# Changing a nanobody against a ProQ/FinO domain-containing protein

The target was a ProQ/FinO domain-containing protein from Enterobacterales.

Target sequence: MANSCHVIAPEQTSVKVTKVSLHQSFSRVCKQWPELWPEWKRRRFRPVIHGIADKMHKHVKANPGELLTHADIARVMRFVTGQLSYLEQITEGADRYDLDGRPAGKATAKEEAYSRQRIAEINERIARKQDKGGGQGSGQNS

Starting nanobody, numbered sequentially rather than by an antibody scheme: QVQLVESGGGLVQAGGSLRLSCAASGSTFGIDLMGWYRQAPGKQRELVAAIFDDGTINYADSVKGRFTLSRDNAKNTVYLQMNSLKPEDTAVYYCNVYVGGEYWGQGTQVTVSS

A model of the two together, with the target as the first chain:
């Protein structure tokens, strides 16, 4: 009757998926590429080259034993590229930086126009909230 | 959908204090980040302070030692205690929350007179 006490949950050794904090994801990415966003703790993110996420994903694919994951990269990239402070830097001729923190591309006029459109969408959402939060009896219902 | 309610702004003398609050309501499960930005006339919007879901807090250099960010998780509310206020702190302060997307408050005016 050896090991009868070990049959409590023989197929229950599933990987426990715990939600990684946004800060942890940033710590992992910026530890791997410390020159990419040296001021990330101040939420200052300089523009990056196109295809930078693909380069990050290639690193993770090549290093499966490391703590950094594809989900960390996706979360960090979505957060950074959606920030007003990031979008405001995307002007024609602005430098885009690589993983080593070197200028490796320039923003185009088309990219600036797209960035301005996204900025306008964010500011419109802010303006709608100001109408609801700031005006008793004069709020917009739309 | 997430609604943000800001309060606590106003006019204060230099050297004085104010306390801002921002309460998040609606679909607030799993908030990753709460904090404050500010925008002074003629300047770009800048981060003031933010608190992550793991309790880590980041401050702008210009406010370190004078401002304190704190959070009440039960109420999904963040507080910014602003001490030793300077005229340079005059700005509209915006609550910023990240929960599956980015949400902004309406803004509250802080004016510091000399």
């Amino acid at each position: 009757m050896a090991n009868s006490c070990h049959v409590i949950a023989p197929e229950q050794t599933s990987v426990k998926v715990t939600k990684v904090s946004l800060h942890q994801s940033f710590s992992r990415v910026c530890k791997q590429w410390p020159e990419l966003w040296p001021e990330w703790k101040r939420r200052r993110f300089r523009p990056v080259i196109h295809g930078i996420a693909d380069k990050m994903h290639k690193h993770v694919k090549a290093n499966p034993g490391e703590l950094l994951t594809h989900a960390d990269i996706a979360r960090v990239m979505r957060f950074v590229t959606g920030q007003l402070s990031y979008l405001e830097q995307i002007t024609e001729g602005a430098d885009r930086y690589d993983l080593d923190g070197r200028p490796a591309g320039k923003a185009t006029a088309k990219e600036e126009a797209y960035s301005r459109q996204r900025i306008a969408e964010i500011n419109e959402r802010i303006a709608r909230k100001q109408d609801k939060g700031g005006g008793q009896g004069s709020g917009q219902n739309s | 959908q997430v609604q943000l309610v800001e309060s606590g702004g106003g006019l204060v003398q230099a050297g004085g204090s104010l306390r801002l609050s921002c309460a998040a309501s609606g679909s607030t499960f799993g908030i990753d980040l709460m904090g404050w930005y500010r925008q002074a006339p003629g300047k770009q919007r800048e981060l003031v302070a933010a608190i992550f879901d793991d309790g880590t807090i980041n401050y702008a250099d210009s406010v370190k030692g004078r401002f304190t960010l704190s959070r009440d998780n039960a109420k999904n509310t963040v507080y910014l205690q602003m001490n030793s206020l300077k005229p340079e702190d005059t700005a509209v302060y915006y609550c910023n929350v990240y929960v599956g997307g980015e949400y902004w408050g309406q803004g509250t005016q802080v004016t510091v007179s000399s």

All structures and binding effects described here were inferred by computation, and none was measured.

1. D54Q, in the binder's CDR2, was assessed first, and the variant was predicted to underperform the starting sequence. D54 had rested against target S21, whereas with glutamine the nanobody could not be placed reliably. The short side chain or its negative charge may have mattered, but the contacts did not settle which. The starting design remained the parent sequence, the one on which the next change was made.

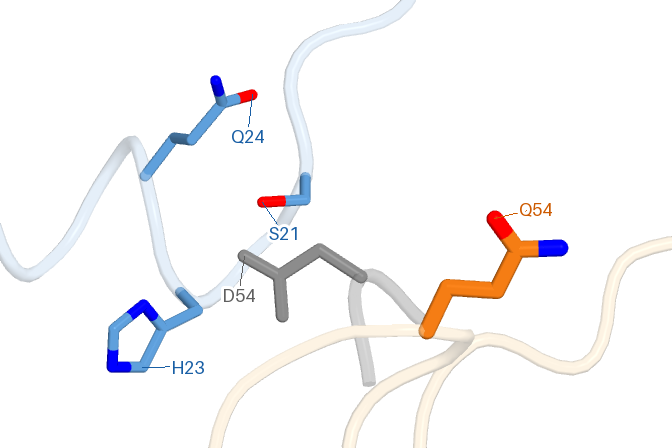
Binder change D54Q is overlaid on the parent's pose near target S21, H23 and Q24, with the old side chain gray, the new one orange and the target residues blue. These views use one predicted model apiece and draw its polar contacts as dashes; some don't hold up in repeat predictions, and the text doesn't count them.

2. D53H, within the same binding loop, was predicted to disfavor binding. D53 had also touched target S21, and the histidine variant yielded no dependable model of the complex. A bulkier, mostly neutral ring was plausibly a poor substitute for a small carboxylate, and the change was dropped.

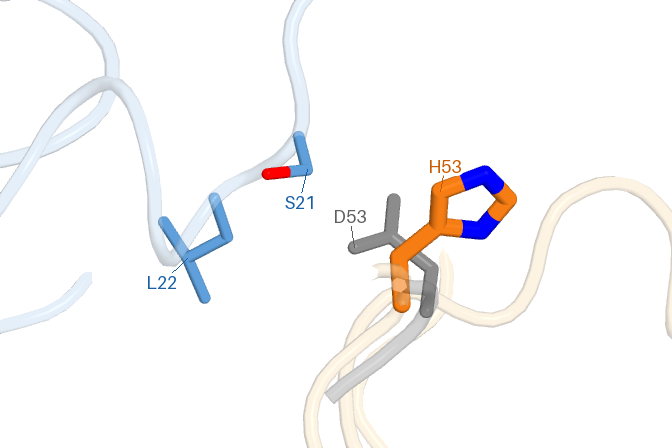
Binder change D53H is overlaid on the parent's pose beside target S21 and L22.

3. F52Y, in CDR2, rendered the binder far more potent in predicted binding. Phenylalanine had lain against L22 and H23 in a target helix, and tyrosine kept those partners while the nanobody shifted its position. Tyrosine preserves the aromatic ring and adds a hydroxyl, which may have suited a partly polar surface. No hydrogen bond from that hydroxyl appeared, however, so the residue's own contacts did not explain the size of the gain. F52Y was carried into the parent sequence.

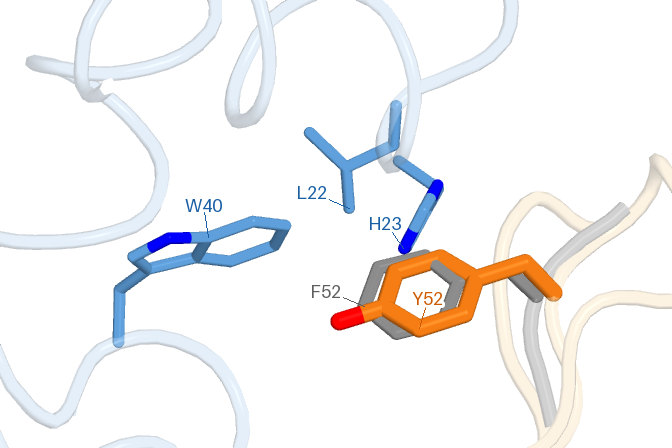
Binder change F52Y is shown with target L22, H23 and W40.

4. When Y98F was engineered into CDR3, the target was predicted to find the nanobody a tighter partner. Y98 had leaned on target F79. The pose shifted again, and F98 met G82 and Q83 as well as F79. Removing the hydroxyl probably let the ring settle more closely against this helical patch without burying a polar group. Opposite exchanges had thus helped at binder positions 52 and 98, a reminder that the choice between these rings depends on their surroundings. Y98F joined F52Y in the parent sequence.

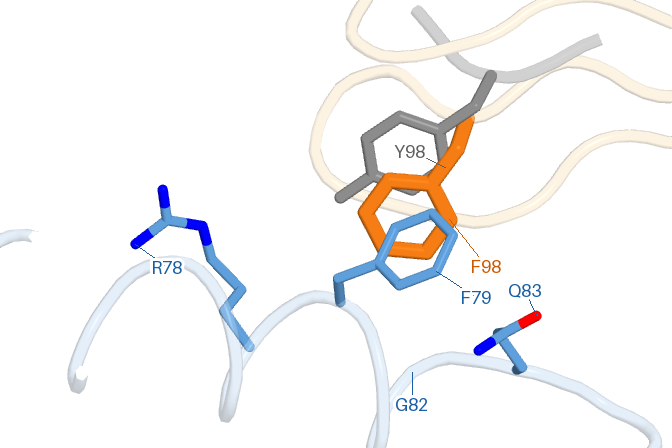
Binder change Y98F is shown with target R78, F79, G82 and Q83.

5. On assessment, N58Q in CDR2 was predicted to fall far short of the parent sequence. In the parent, N58 formed a hydrogen bond to the backbone of target K41. Glutamine still touched K41 but lost that bond. Both side chains end in an amide, so the extra methylene probably carried the group past the position where it could bond. Asparagine was retained.

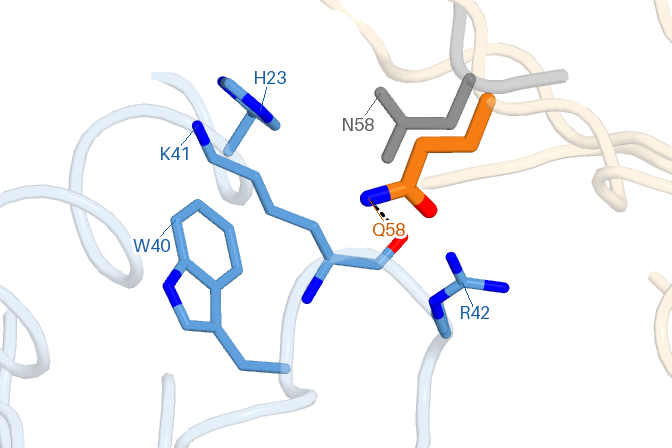
Binder change N58Q is shown with target H23, W40, K41 and R42.

6. D53V, within CDR2, strongly disfavored binding in the prediction. By this stage, the parent's D53 did more than touch target S21: it also made a hydrogen bond to the backbone of L22 and a salt bridge with R75. Valine's side chain can form neither interaction, which probably explained why the variant had no reliable placement. The parent sequence kept D53.

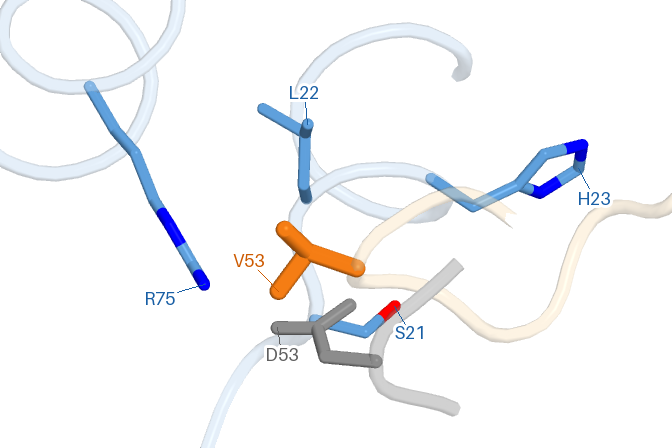
Binder change D53V is overlaid on the parent's pose near target S21, L22, H23 and R75.

7. D53L left the nanobody a far less potent binder by computation. Leucine resembles aspartate in its branched shape, but it has no charge to offer target R75 and no acceptor for the L22 backbone. No trustworthy bound arrangement emerged, suggesting that shape could not stand in for the carboxylate. The change was discarded.

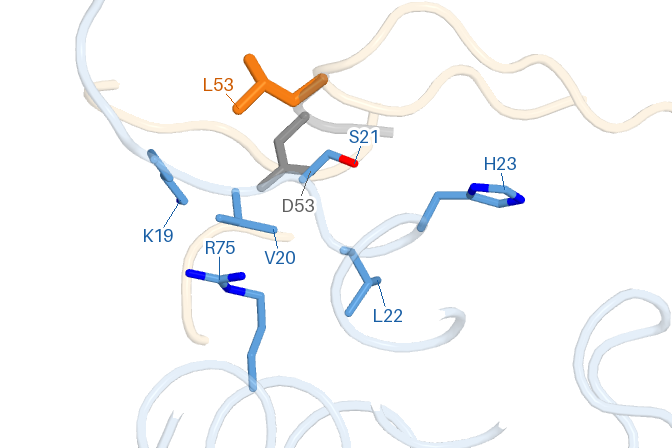
Binder change D53L is shown with target K19, S21, L22 and R75.

8. With E102Q built into CDR3, the nanobody was expected to be a much looser partner. E102 had formed a salt bridge with target R43, touched Q83 and hydrogen-bonded to the backbone of L84, while its own backbone bonded to R125. The glutamine variant could not be positioned with confidence. Because glutamine is nearly the same size as glutamate, loss of the negative charge was the likeliest cause. E102 stayed.

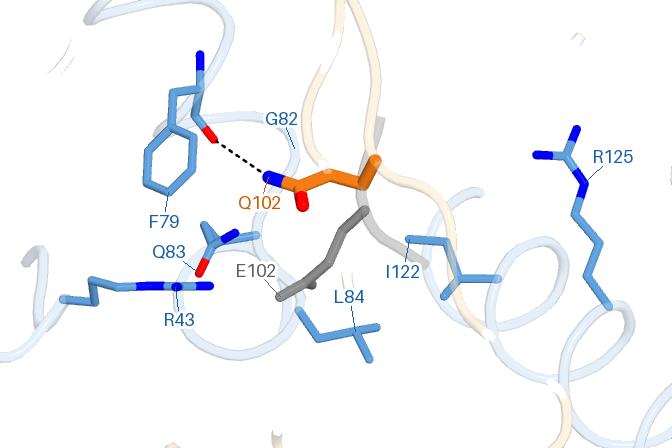
Binder change E102Q is shown with target R43, Q83, L84 and R125.

9. D32Y was assessed in CDR1, and the variant was predicted to underperform the parent sequence by a wide margin. D32 had contacted target L22 and, like binder D53, formed a salt bridge with R75. With tyrosine, the binding geometry became uncertain. The change both removed a charge and introduced a large ring, and either could have been responsible. It was not kept.

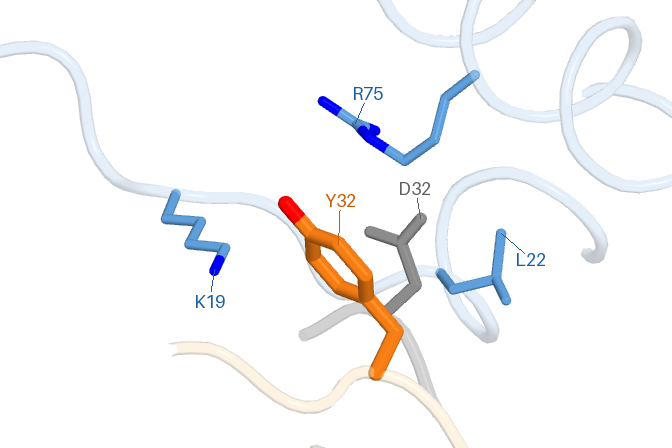
Binder change D32Y is shown with target K19, L22 and R75.

10. D53M, back in CDR2, weighed heavily against predicted binding. Methionine lay against target K19 and S21, but aspartate's salt bridge with R75 and hydrogen bond to the L22 backbone were gone. The nanobody also moved, and binder E102 lost its backbone hydrogen bond to target R125, showing how a change in one loop could reach another. Together with the histidine, valine and leucine trials, this pointed to a need for the carboxylate at position 53. The parent sequence stood.

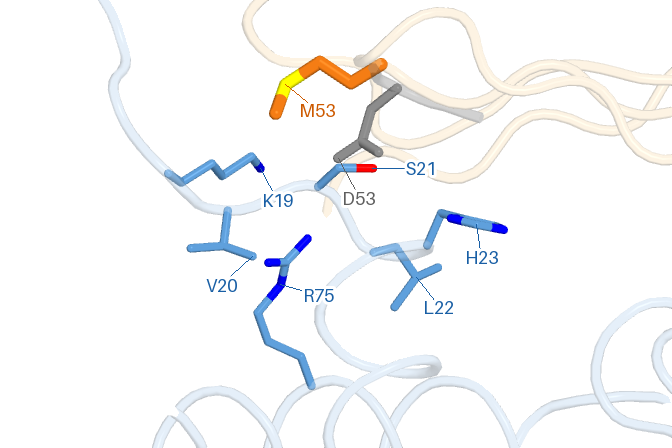
Binder change D53M is shown with target K19, S21, L22 and R75.

11. Y52D, in CDR2, made the modelled binder far less potent. Tyrosine had covered target L22 and H23, whereas aspartate reached only H23. In the shifted pose, binder L47 gained contact with target R43, but that arginine lost its hydrogen bonds with binder Y37 and N96 and its salt bridge with E102. The ring may therefore have helped hold the nanobody in an orientation that supported those interactions. An extra acid was no automatic benefit, even against an arginine-rich site, and Y52 was retained.

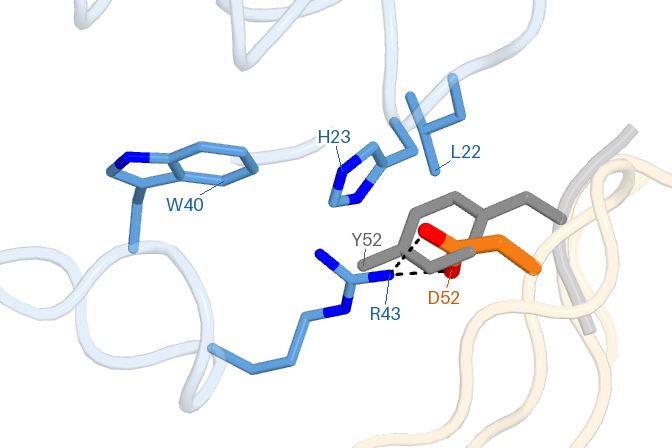
Binder change Y52D is shown with target L22, H23, W40 and R43.

12. Once E102A was introduced into CDR3, the target was predicted to hold the nanobody far more loosely. Alanine only grazed target G82 and Q83, giving up glutamate's links to R43, L84 and R125. The pose moved and new framework contacts appeared: binder Y37 hydrogen-bonded to target Q83, binder R45 met target L84, and binder L47 met target R43. Meanwhile, binder D53 lost its hydrogen bond to the target's L22 backbone. The gains evidently did not compensate, and, as with glutamine, the missing carboxylate seemed central. The change was rejected.

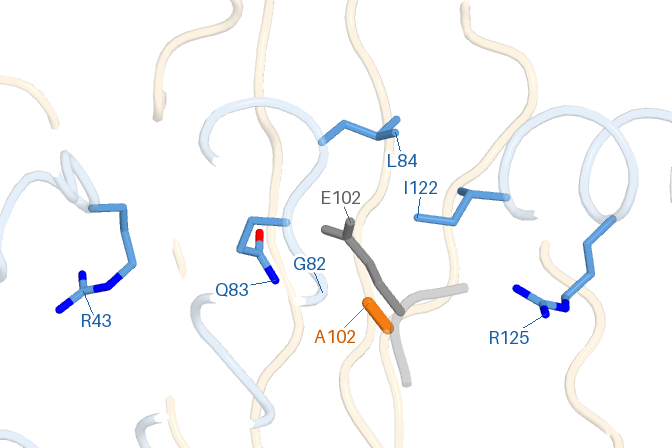
Binder change E102A is shown with target R43, G82, Q83, L84 and R125.

13. L33I was assessed in CDR1, and the variant was predicted to outperform the parent sequence. In the parent, L33 touched only target F79, while isoleucine touched both F79 and R43. The two side chains are equal in size and similarly hydrophobic, but isoleucine branches closer to the backbone. That shape may have fitted better between the target's ring and its arginine. L33I was carried forward with F52Y and Y98F.

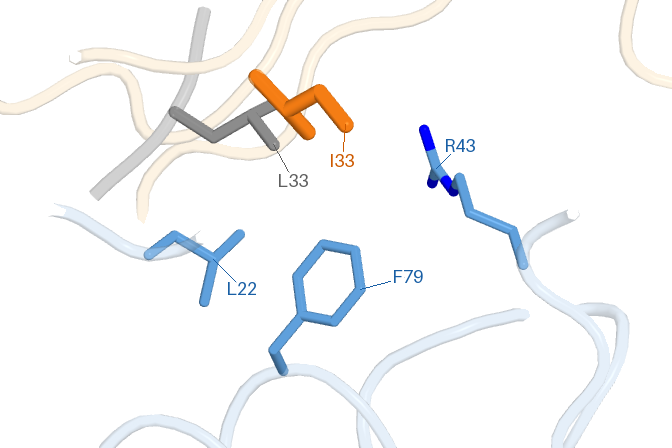
Binder change L33I is shown with target L22, R43 and F79.

14. F98M, within CDR3, was computed to disfavor binding sharply. Phenylalanine had sat against target F79, G82 and Q83. Methionine kept F79 and Q83 but lost G82 as the pose shifted. Glycine leaves a flat, open spot on a helix, which a rigid ring could plausibly cover better than a flexible chain. Hydrophobic character alone seemed insufficient, and F98 remained.

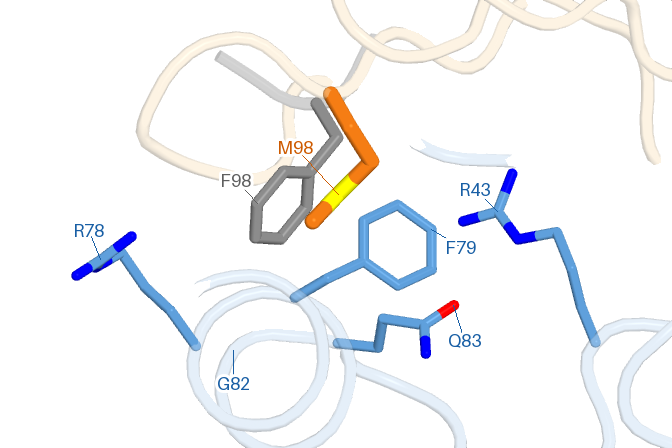
Binder change F98M is shown with target R78, F79, G82 and Q83.

15. Y52N rendered the nanobody much less potent in the binding prediction. Where the CDR2 tyrosine had rested on target L22 and H23, asparagine gave no credible bound structure. Asparagine is neutral, so this result suggested that the earlier setback with aspartate was not solely a matter of charge. Both changes removed the aromatic surface. The parent sequence was unchanged.

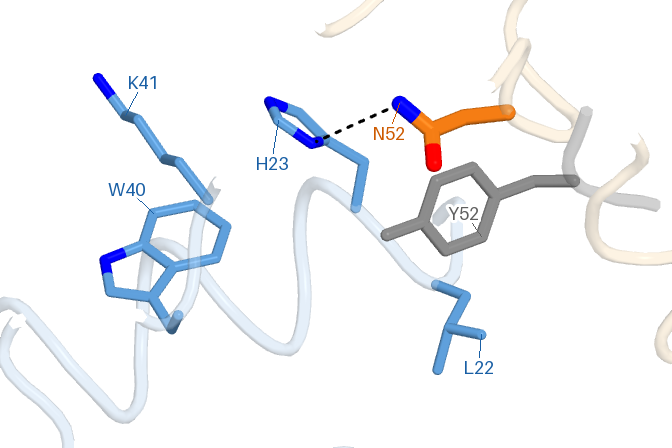
Binder change Y52N is shown with target L22, H23, W40 and K41.

16. With Y52G engineered into the binder, the target was expected to find it a far looser partner. Glycine left no side chain to take over tyrosine's contacts with target L22 and H23, and the nanobody's placement was unresolved. Added loop flexibility may have contributed, but loss of the ring was the simplest explanation shared with aspartate and asparagine. Tyrosine was kept.

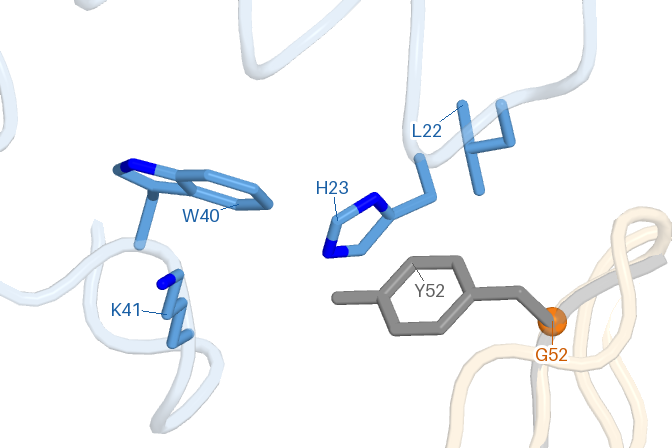
Binder change Y52G is overlaid on the parent's pose near target L22, H23, W40 and K41.

The best design overall was the one from trial 13, carrying L33I, F52Y and Y98F. It was predicted to bind far better than the starting nanobody, and its interface was modelled with confidence.

Final sequence: QVQLVESGGGLVQAGGSLRLSCAASGSTFGIDIMGWYRQAPGKQRELVAAIYDDGTINYADSVKGRFTLSRDNAKNTVYLQMNSLKPEDTAVYYCNVFVGGEYWGQGTQVTVSS

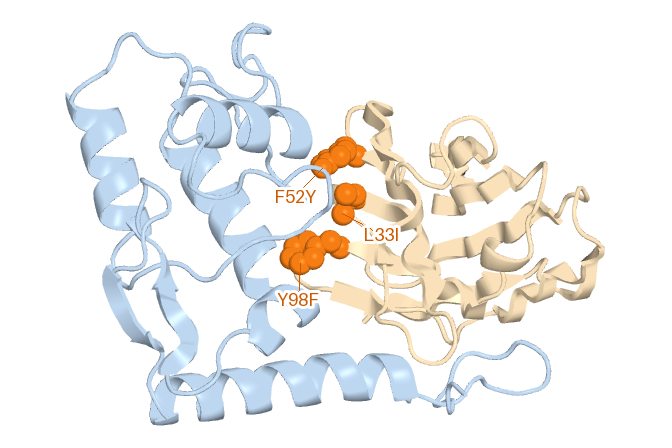
The whole final complex is shown with the target pale blue, the binder pale orange and the changed binder side chains I33, Y52 and F98 as orange spheres.

Against this target, the predictions favored a binder with acidic side chains placed precisely opposite the target's arginines. Binder D32 and D53 paired with target R75, and binder E102 paired with target R43, which also hydrogen-bonded to binder Y37 and N96. Binder D61 paired with target R42, although positions 37, 61 and 96 were never varied. Hydrogen bonds to the target's backbone also appeared important, including one from the short amide of binder N58.

Among the packing positions, the predictions favored small refinements of the binder's existing side chains: tyrosine at 52 against target L22 and H23, phenylalanine at 98 against target F79, G82 and Q83, and isoleucine at 33 against target R43 and F79. They argued against removing the acids at 32, 53 or 102 and, less strongly, at 54. They also argued against lengthening the amide at 58 or replacing the rings at 52 and 98 with small or flexible side chains.